# Designing a nanobody against a ribonuclease P protein

The target is the ribonuclease P protein component from Leptolinea.

Target sequence: MKRRFRLTRSNDIKRVRRAGKSYAHPLVVLVVSTASENTHRIAIITGKSVGGAVERNLIRRRLRAICDHLLPEMKPGFEAVLIARGPSQKAEFRDLENVVSSVFQRAGLINISNG

Starting nanobody, numbered sequentially: QVQLQESGGGLVQAGDSLRLSCTTSGSTFSRLTMGWFRQAPGEEREFGASIFSSGLTFYADSVKGRFTISRDNAKNTVYLQMNSLKAEDTAVYYCAASERFAGFSTEGAGYWGQGTQVTVSS

In silico complex, binder last:
Amino acid sequence: MKRRFRLTRSNDIKRVRRAGKSYAHPLVVLVVSTASENTHRIAIITGKSVGGAVERNLIRRRLRAICDHLLPEMKPGFEAVLIARGPSQKAEFRDLENVVSSVFQRAGLINISNG
Amino acid sequence: QVQLQESGGGLVQAGDSLRLSCTTSGSTFSRLTMGWFRQAPGEEREFGASIFSSGLTFYADSVKGRFTISRDNAKNTVYLQMNSLKAEDTAVYYCAASERFAGFSTEGAGYWGQGTQVTVSS
């Protein structure tokens, strides 16, 4: 994920998590806040529930790759935090991709054709 | 196209068990995420359980520990074993499917069955 699409500052991440609207699935939670700019930024968080450092890094890489795939379809004007939950370590990549797409769609940030 | 046919509904007593089946037509069953949703009168259709093509399963909190979803790819069939049934489980149960379906909401479900009635008397 290119640097301009990353939400990196701790205070920004805390603000989005505190004030944003949540869209949950057993594998991930997406927390979304509107932004004033014509852009979008995403933070990816893997907590201790996902596992040790190796497991967390693998899941972070997968989620980053999925977000990269979705970027062309994303609407601008948001900041988001994508949080991996423990069961995400058991998911195959395709399952995780479907879940992440679903929470972005529920948030109104992408449109997915069923065809 | 995919067609879904539910069966196994009926009238039972609280505490009883019931097994629902959903048979699909089509060569893509093994790639489908399958789910069971339910709708009580005057309510929105709610998530019950889902099973990914990988076999990974998820349940609504209201049914966790009582319901078990499973799939038999050789028979193109998904099952919902419902144990310890309660009056609040009374609903029409719908089978849903799609390759892009994540199972937790109705969005992304491309195919639906007609539903089977489950009634649990107290």

All structures and binding outcomes here are computed predictions, not measurements.

## p.Arg100Val

What happens when valine replaces Arg100 in the nanobody's CDR3 loop?

Result: A large predicted loss. Arg100 only grazes the target's Asn98 and Ile112 to Gly115, yet with valine no reliable binding arrangement emerges. Arginine's reach or charge may matter more than these light contacts suggest.

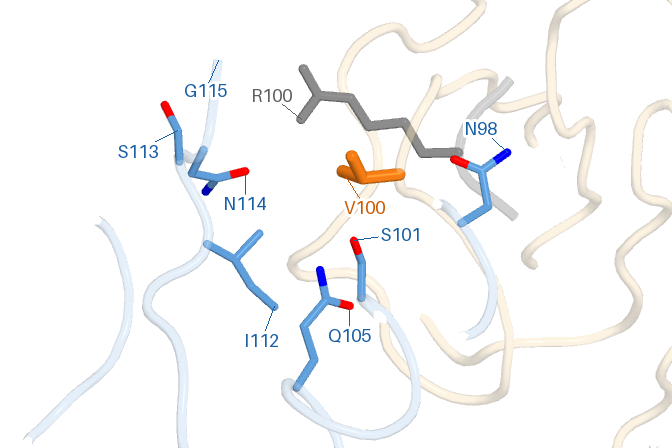
p.Arg100Val near Asn98 and Ile112 to Gly115, with the old side chain gray, the new orange and target residues blue. Throughout, dashed lines are the polar contacts of just the one model drawn; the text counts only contacts that most of the models share.

## p.Arg31Val/p.Phe52Leu

How do a valine in CDR1 and a leucine in CDR2 fare together?

Result: Predicted affinity decreases sharply, and the complex becomes uncertain. Arg31 hydrogen-bonds through its backbone to the target's Arg94, while Phe52 rests against the target's Asp95 and Val99. Removing a positive charge near Arg94 could ease repulsion, but any benefit is hidden here.

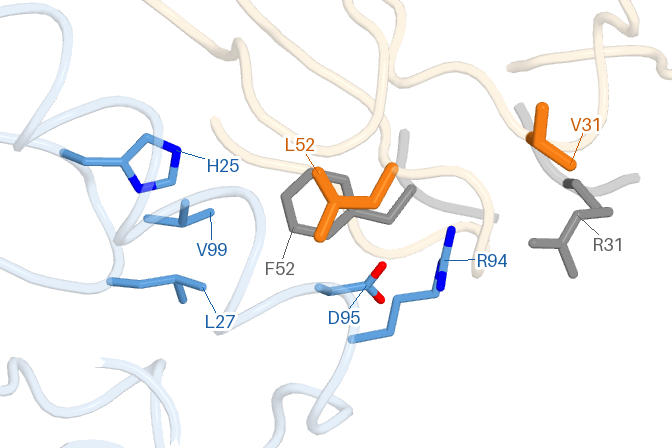
p.Arg31Val/p.Phe52Leu beside target Arg94, Asp95 and Val99.

## p.Arg31Asn/p.Glu107Asp

What about a neutral CDR1 residue paired with a shorter CDR3 acid?

Result: The predicted loss is large, with no dependable placement. Glu107 lies against the target's Arg106, which aspartate may struggle to reach, though the substitution at Arg31 could equally be responsible.

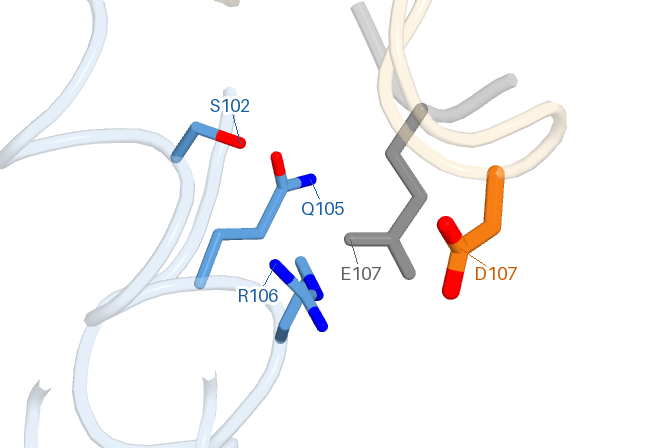
p.Glu107Asp near target Gln105 and Arg106.

## p.Phe52Tyr

What does adding a hydroxyl to this CDR2 ring do?

Result: Predicted affinity decreases steeply, and the model cannot place the nanobody with confidence. The site against the target's Asp95 and Val99 may be too tight for a hydroxyl, or bury it without a partner.

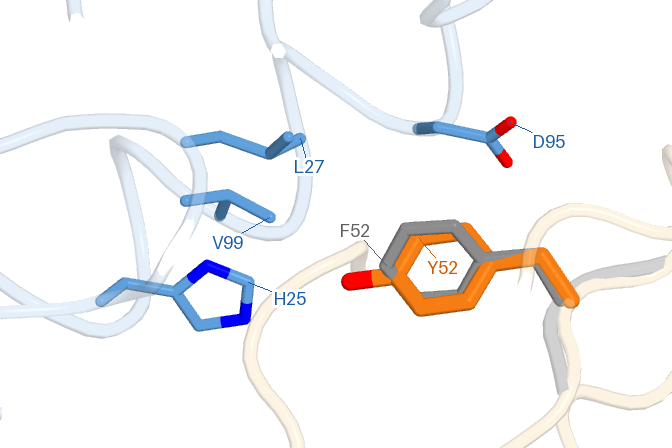
p.Phe52Tyr overlaid on the earlier pose, near target Asp95 and Val99.

## p.Phe104Tyr/p.Ser105Asn

How does CDR3 respond to tyrosine and asparagine side by side?

Result: Predicted affinity is about unchanged. Tyr104 covers the target's His25 and Pro26 as phenylalanine does. Asn105 hydrogen-bonds to the target's Arg106, which serine only brushes, but this brings no clear benefit. The starting design remains the running best.

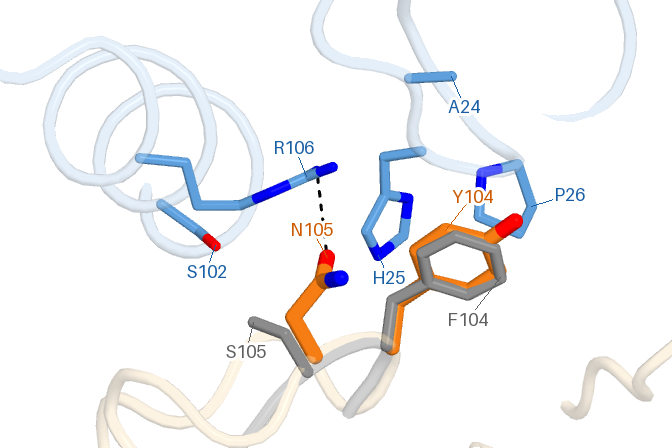
p.Phe104Tyr/p.Ser105Asn beside target His25, Pro26 and Arg106.

## p.Phe104Trp/p.Ser105Tyr

And with larger aromatics at both positions?

Result: A predicted gain, making this the running best. Trp104 stays against the target's His25 and Pro26, and Tyr105 leans on its Ala24 and Arg106. Both hydrogen-bond to the Ala24 backbone, and the nanobody's Glu107 gains a salt bridge with Arg106. Broader coverage plausibly helps, though neither substitution is tested alone.

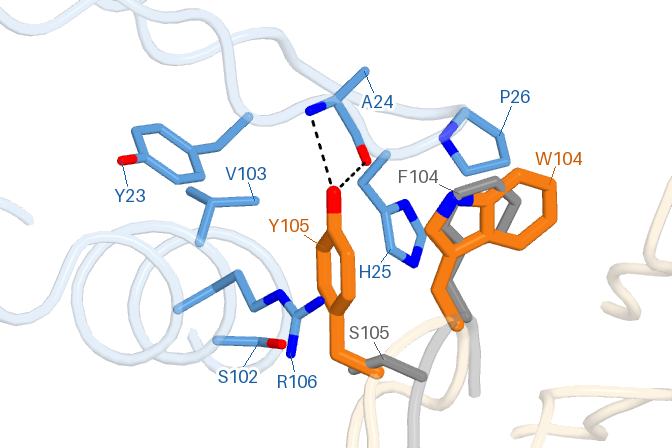
p.Phe104Trp/p.Ser105Tyr beside target Ala24, His25, Pro26 and Arg106.

## p.Tyr105Thr

What if the new tyrosine becomes threonine?

Result: Predicted affinity holds about level. Thr105 still touches the target's Arg106, but tyrosine's Ala24 contacts and the Glu107 salt bridge disappear, suggesting that they are dispensable. The running best keeps Tyr105.

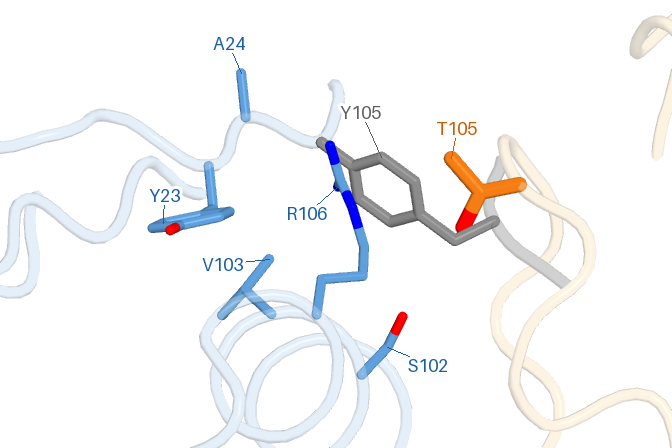
p.Tyr105Thr near target Ala24 and Arg106.

## p.Phe52Leu/p.Tyr105Trp

How does a smaller CDR2 residue combine with a larger CDR3 ring?

Result: A large predicted loss, without a credible complex. Leucine may underfill the site at the target's Asp95 and Val99, or tryptophan may crowd its Ala24 and Arg106.

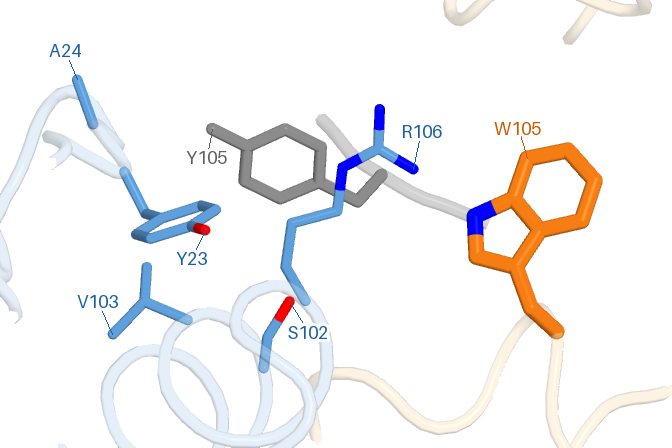
p.Tyr105Trp overlaid on the earlier pose, near target Ala24 and Arg106.

## p.Glu107Val

What follows from trading this CDR3 acid for valine?

Result: Predicted affinity increases, and Val107 joins the running best. Valine gives up the salt bridge with the target's Arg106 but still nestles against Gln105 and Arg106. Their long side chains offer nonpolar stems, which may suit a compact hydrophobic partner better than an acid that must shed water.

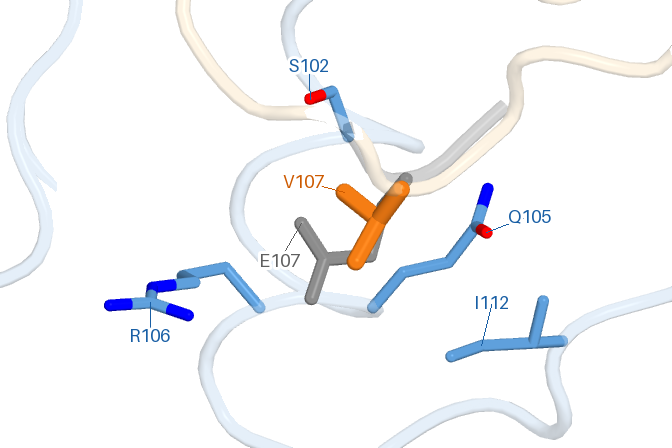
p.Glu107Val beside target Gln105 and Arg106.

## p.Tyr105Thr/p.Gly108Asp

What does threonine do alongside a new CDR3 aspartate?

Result: The pair gives a predicted gain and is carried forward. Thr105 again gives up the target's Ala24 and keeps Arg106. Where Gly108 merely skims the target's Gln105, Asp108 hydrogen-bonds to its Ser102. Threonine alone made little difference earlier, so aspartate is the likelier contributor.

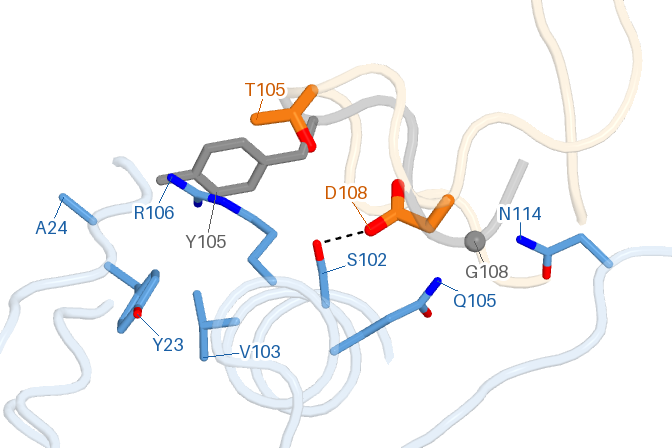
p.Tyr105Thr/p.Gly108Asp near target Ala24, Ser102, Gln105 and Arg106.

## p.Arg100Phe/p.Asp108Ser

What happens when these CDR3 residues both become neutral?

Result: Predicted affinity decreases greatly, and no trustworthy pose remains. In the running best, Arg100 hydrogen-bonds to the target's Ser113 backbone and Asp108 to its Ser102. Phenylalanine's side chain cannot make such a bond, and serine may be too short; either could matter.

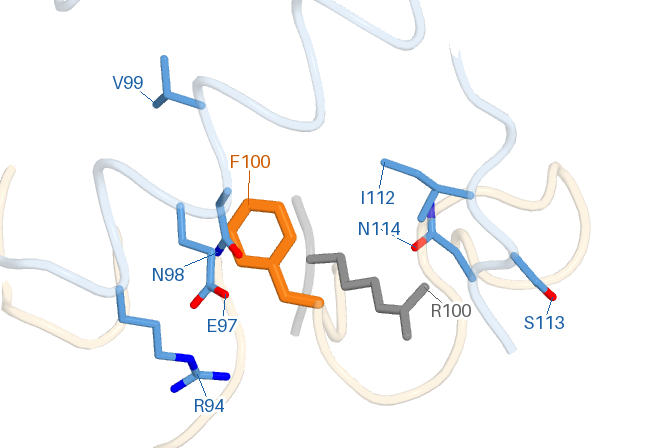
p.Arg100Phe overlaid on the earlier pose, near target Asn98 and Ser113.

## p.Phe52His/p.Phe58Tyr

How does CDR2 fare with more polar rings?

Result: The predicted loss is large, and the binding arrangement is unresolved. Phe52 meets the target's Asp95 and Val99, and Phe58 spans its His25, Pro26 and Leu27. Polar groups may be costly to bury on these partly hydrophobic surfaces.

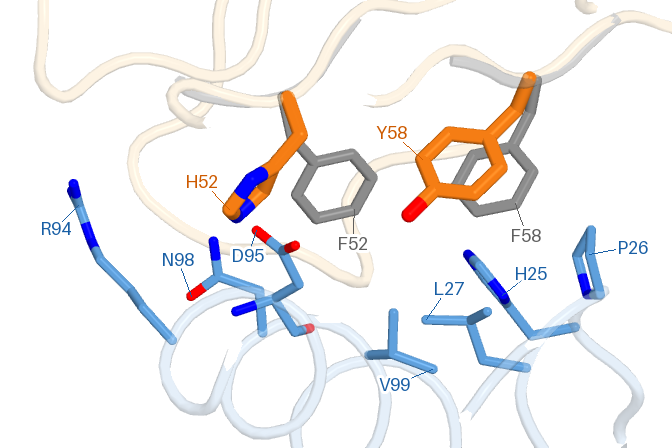
p.Phe52His/p.Phe58Tyr overlaid on the earlier pose, near target His25 to Leu27, Asp95 and Val99.

## p.Ser54Tyr/p.Trp104Val

What if CDR2 gains a ring while CDR3 gives one up?

Result: A large predicted loss. Tyr54 keeps serine's contacts with the target's Glu92 and Asp95 and adds a hydrogen bond to the Glu92 backbone. Val104 still reaches the target's His25 and Pro26, though it offers less surface. The nanobody's Phe52 slips from Val99 toward Leu27, and its Leu56 from Ala91 to Lys90, suggesting a less favorable seating.

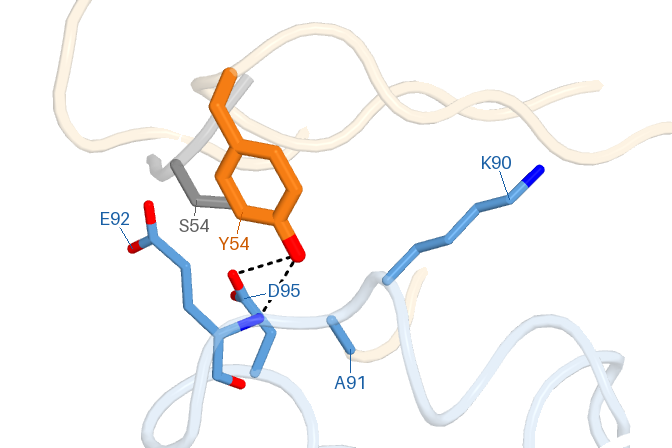
p.Ser54Tyr near target Lys90, Ala91, Glu92 and Asp95.

## p.Ser53Tyr/p.Asp108Leu

What do tyrosine in CDR2 and leucine in CDR3 bring?

Result: Predicted affinity decreases markedly. Ser53's hydrogen bond to the target's Arg94 and Asp108's to its Ser102 give way to glancing contacts, and Arg100 releases the target's Ser113. The added bulk apparently fails to compensate for these polar links.

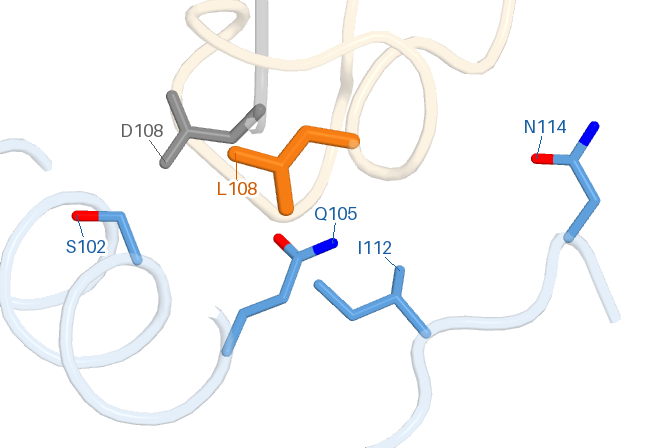
p.Asp108Leu near target Ser102, Gln105 and Ile112.

## p.Phe52Leu

What does leucine do here on its own?

Result: A large predicted loss. Leu52 keeps the target's Asp95 but misses Val99. The nanobody's Arg31 and Glu99 lose their backbone hydrogen bonds to Arg94, and new contacts, including a salt bridge from Arg100 to the target's Glu73, suggest a shifted pose. Phenylalanine's flat ring probably helps seat the nanobody, which could also explain both earlier Leu52 designs.

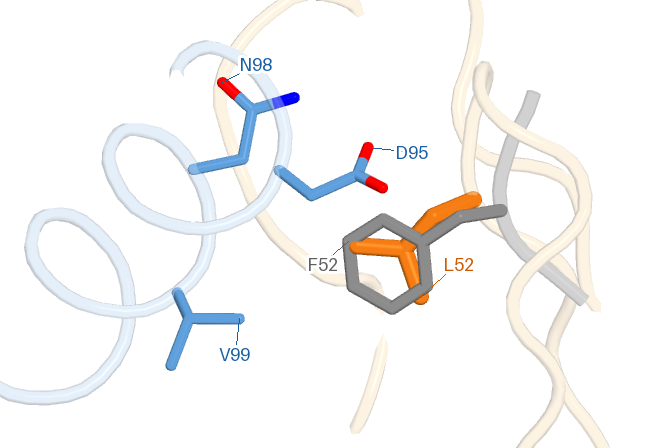
p.Phe52Leu beside target Asp95, Asn98 and Val99.

## p.Phe58Leu/p.Ser98Asn

What about leucine at the other CDR2 phenylalanine, with asparagine in CDR3?

Result: Predicted affinity barely moves, and the running best stands. Leu58 retains the target's Pro26 but loses His25 and Leu27, so this ring seems less critical than Phe52. The nanobody's residue 98 makes no lasting target contact in either form.

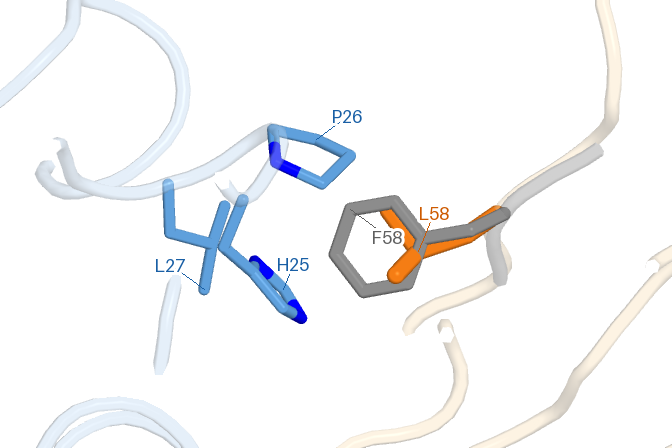
p.Phe58Leu near target His25, Pro26 and Leu27.

## p.Ser53Lys/p.Ser54Ala

What happens when these CDR2 serines become lysine and alanine?

Result: There is no clear predicted change, so the serines stay. Their hydrogen bonds to the target's Arg94 and Asp95 vanish, as do the backbone bonds from Arg31 and Glu99 to Arg94. Ala54 still touches the target's Glu92, and Lys53 hovers near Glu92 and Asp95, where its positive charge might compensate.

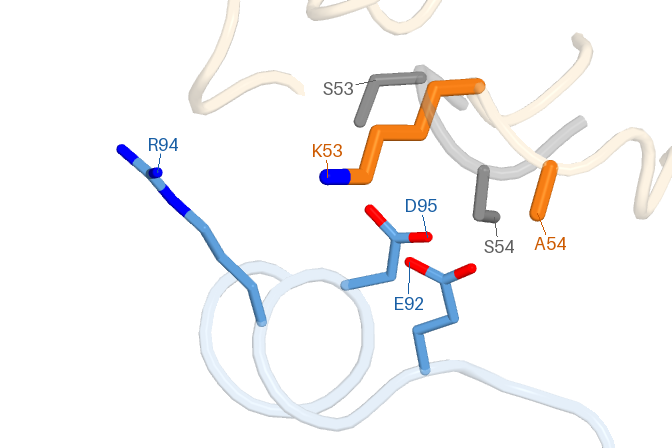
p.Ser53Lys/p.Ser54Ala near target Glu92, Arg94 and Asp95.

## p.Ser98Pro/p.Ala102Tyr

How does CDR3 respond to proline and tyrosine together?

Result: Predicted affinity decreases heavily, with no convincing complex. Ala102 sits against the target's Val99 and hydrogen-bonds through its backbone to His25, so tyrosine may not fit. Alternatively, although Ser98 has no stable target contact, proline could distort the loop.

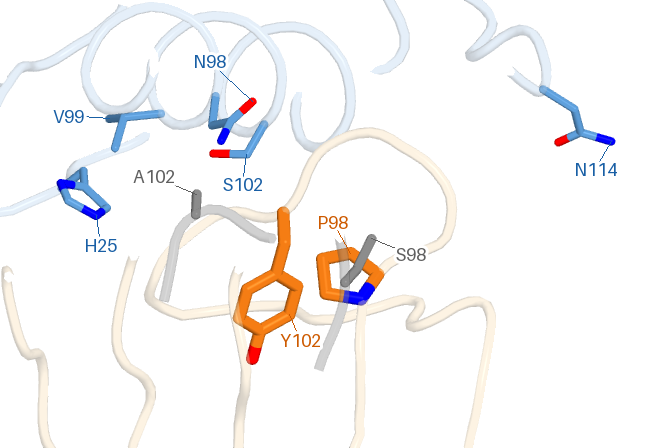
p.Ser98Pro/p.Ala102Tyr near target His25, Asn98 and Val99.

## The final design and what the target wants

The best design carries p.Phe104Trp/p.Ser105Thr/p.Glu107Val/p.Gly108Asp. It shows a large predicted gain over the start, with a confidently modelled interface.

Final nanobody: QVQLQESGGGLVQAGDSLRLSCTTSGSTFSRLTMGWFRQAPGEEREFGASIFSSGLTFYADSVKGRFTISRDNAKNTVYLQMNSLKAEDTAVYYCAASERFAGWTTVDAGYWGQGTQVTVSS

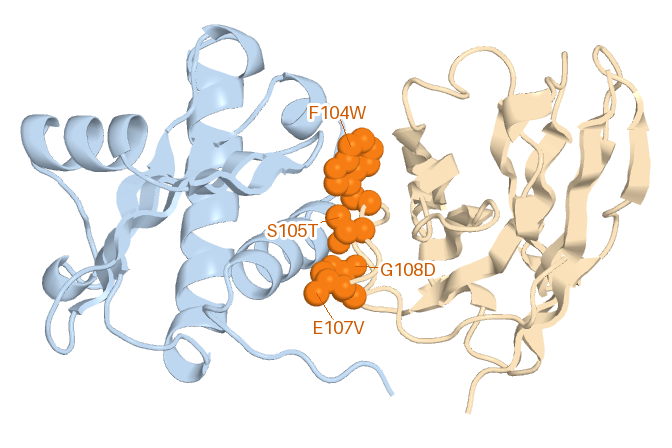
The whole final complex, with the target pale blue, the nanobody pale orange and side chains that differ from the start as orange spheres.

The predictions favor keeping the nanobody's Phe52 against the target's Asp95 and Val99, and its Arg100 near Ser113. The nanobody's Glu99, never varied, holds a salt bridge with the target's Arg94, and its small Ala102 fits beside Val99.

Further along CDR3, they favor an aromatic at 104, with tryptophan in the best design, over the target's His25 and Pro26; a compact hydrophobic residue at 107 against its Gln105 and Arg106; and aspartate at 108, hydrogen-bonding to its Ser102. Nanobody positions 53, 54, 58 and 105 tolerate some variation.

The predictions most clearly disfavor leucine or tyrosine at 52 and valine at 100. Tyrosine at 53, 54 or 102, proline at 98 and removal of Asp108 also warrant caution, though these appear only in paired substitutions. An extra hydrogen bond or salt bridge does not by itself ensure a predicted gain.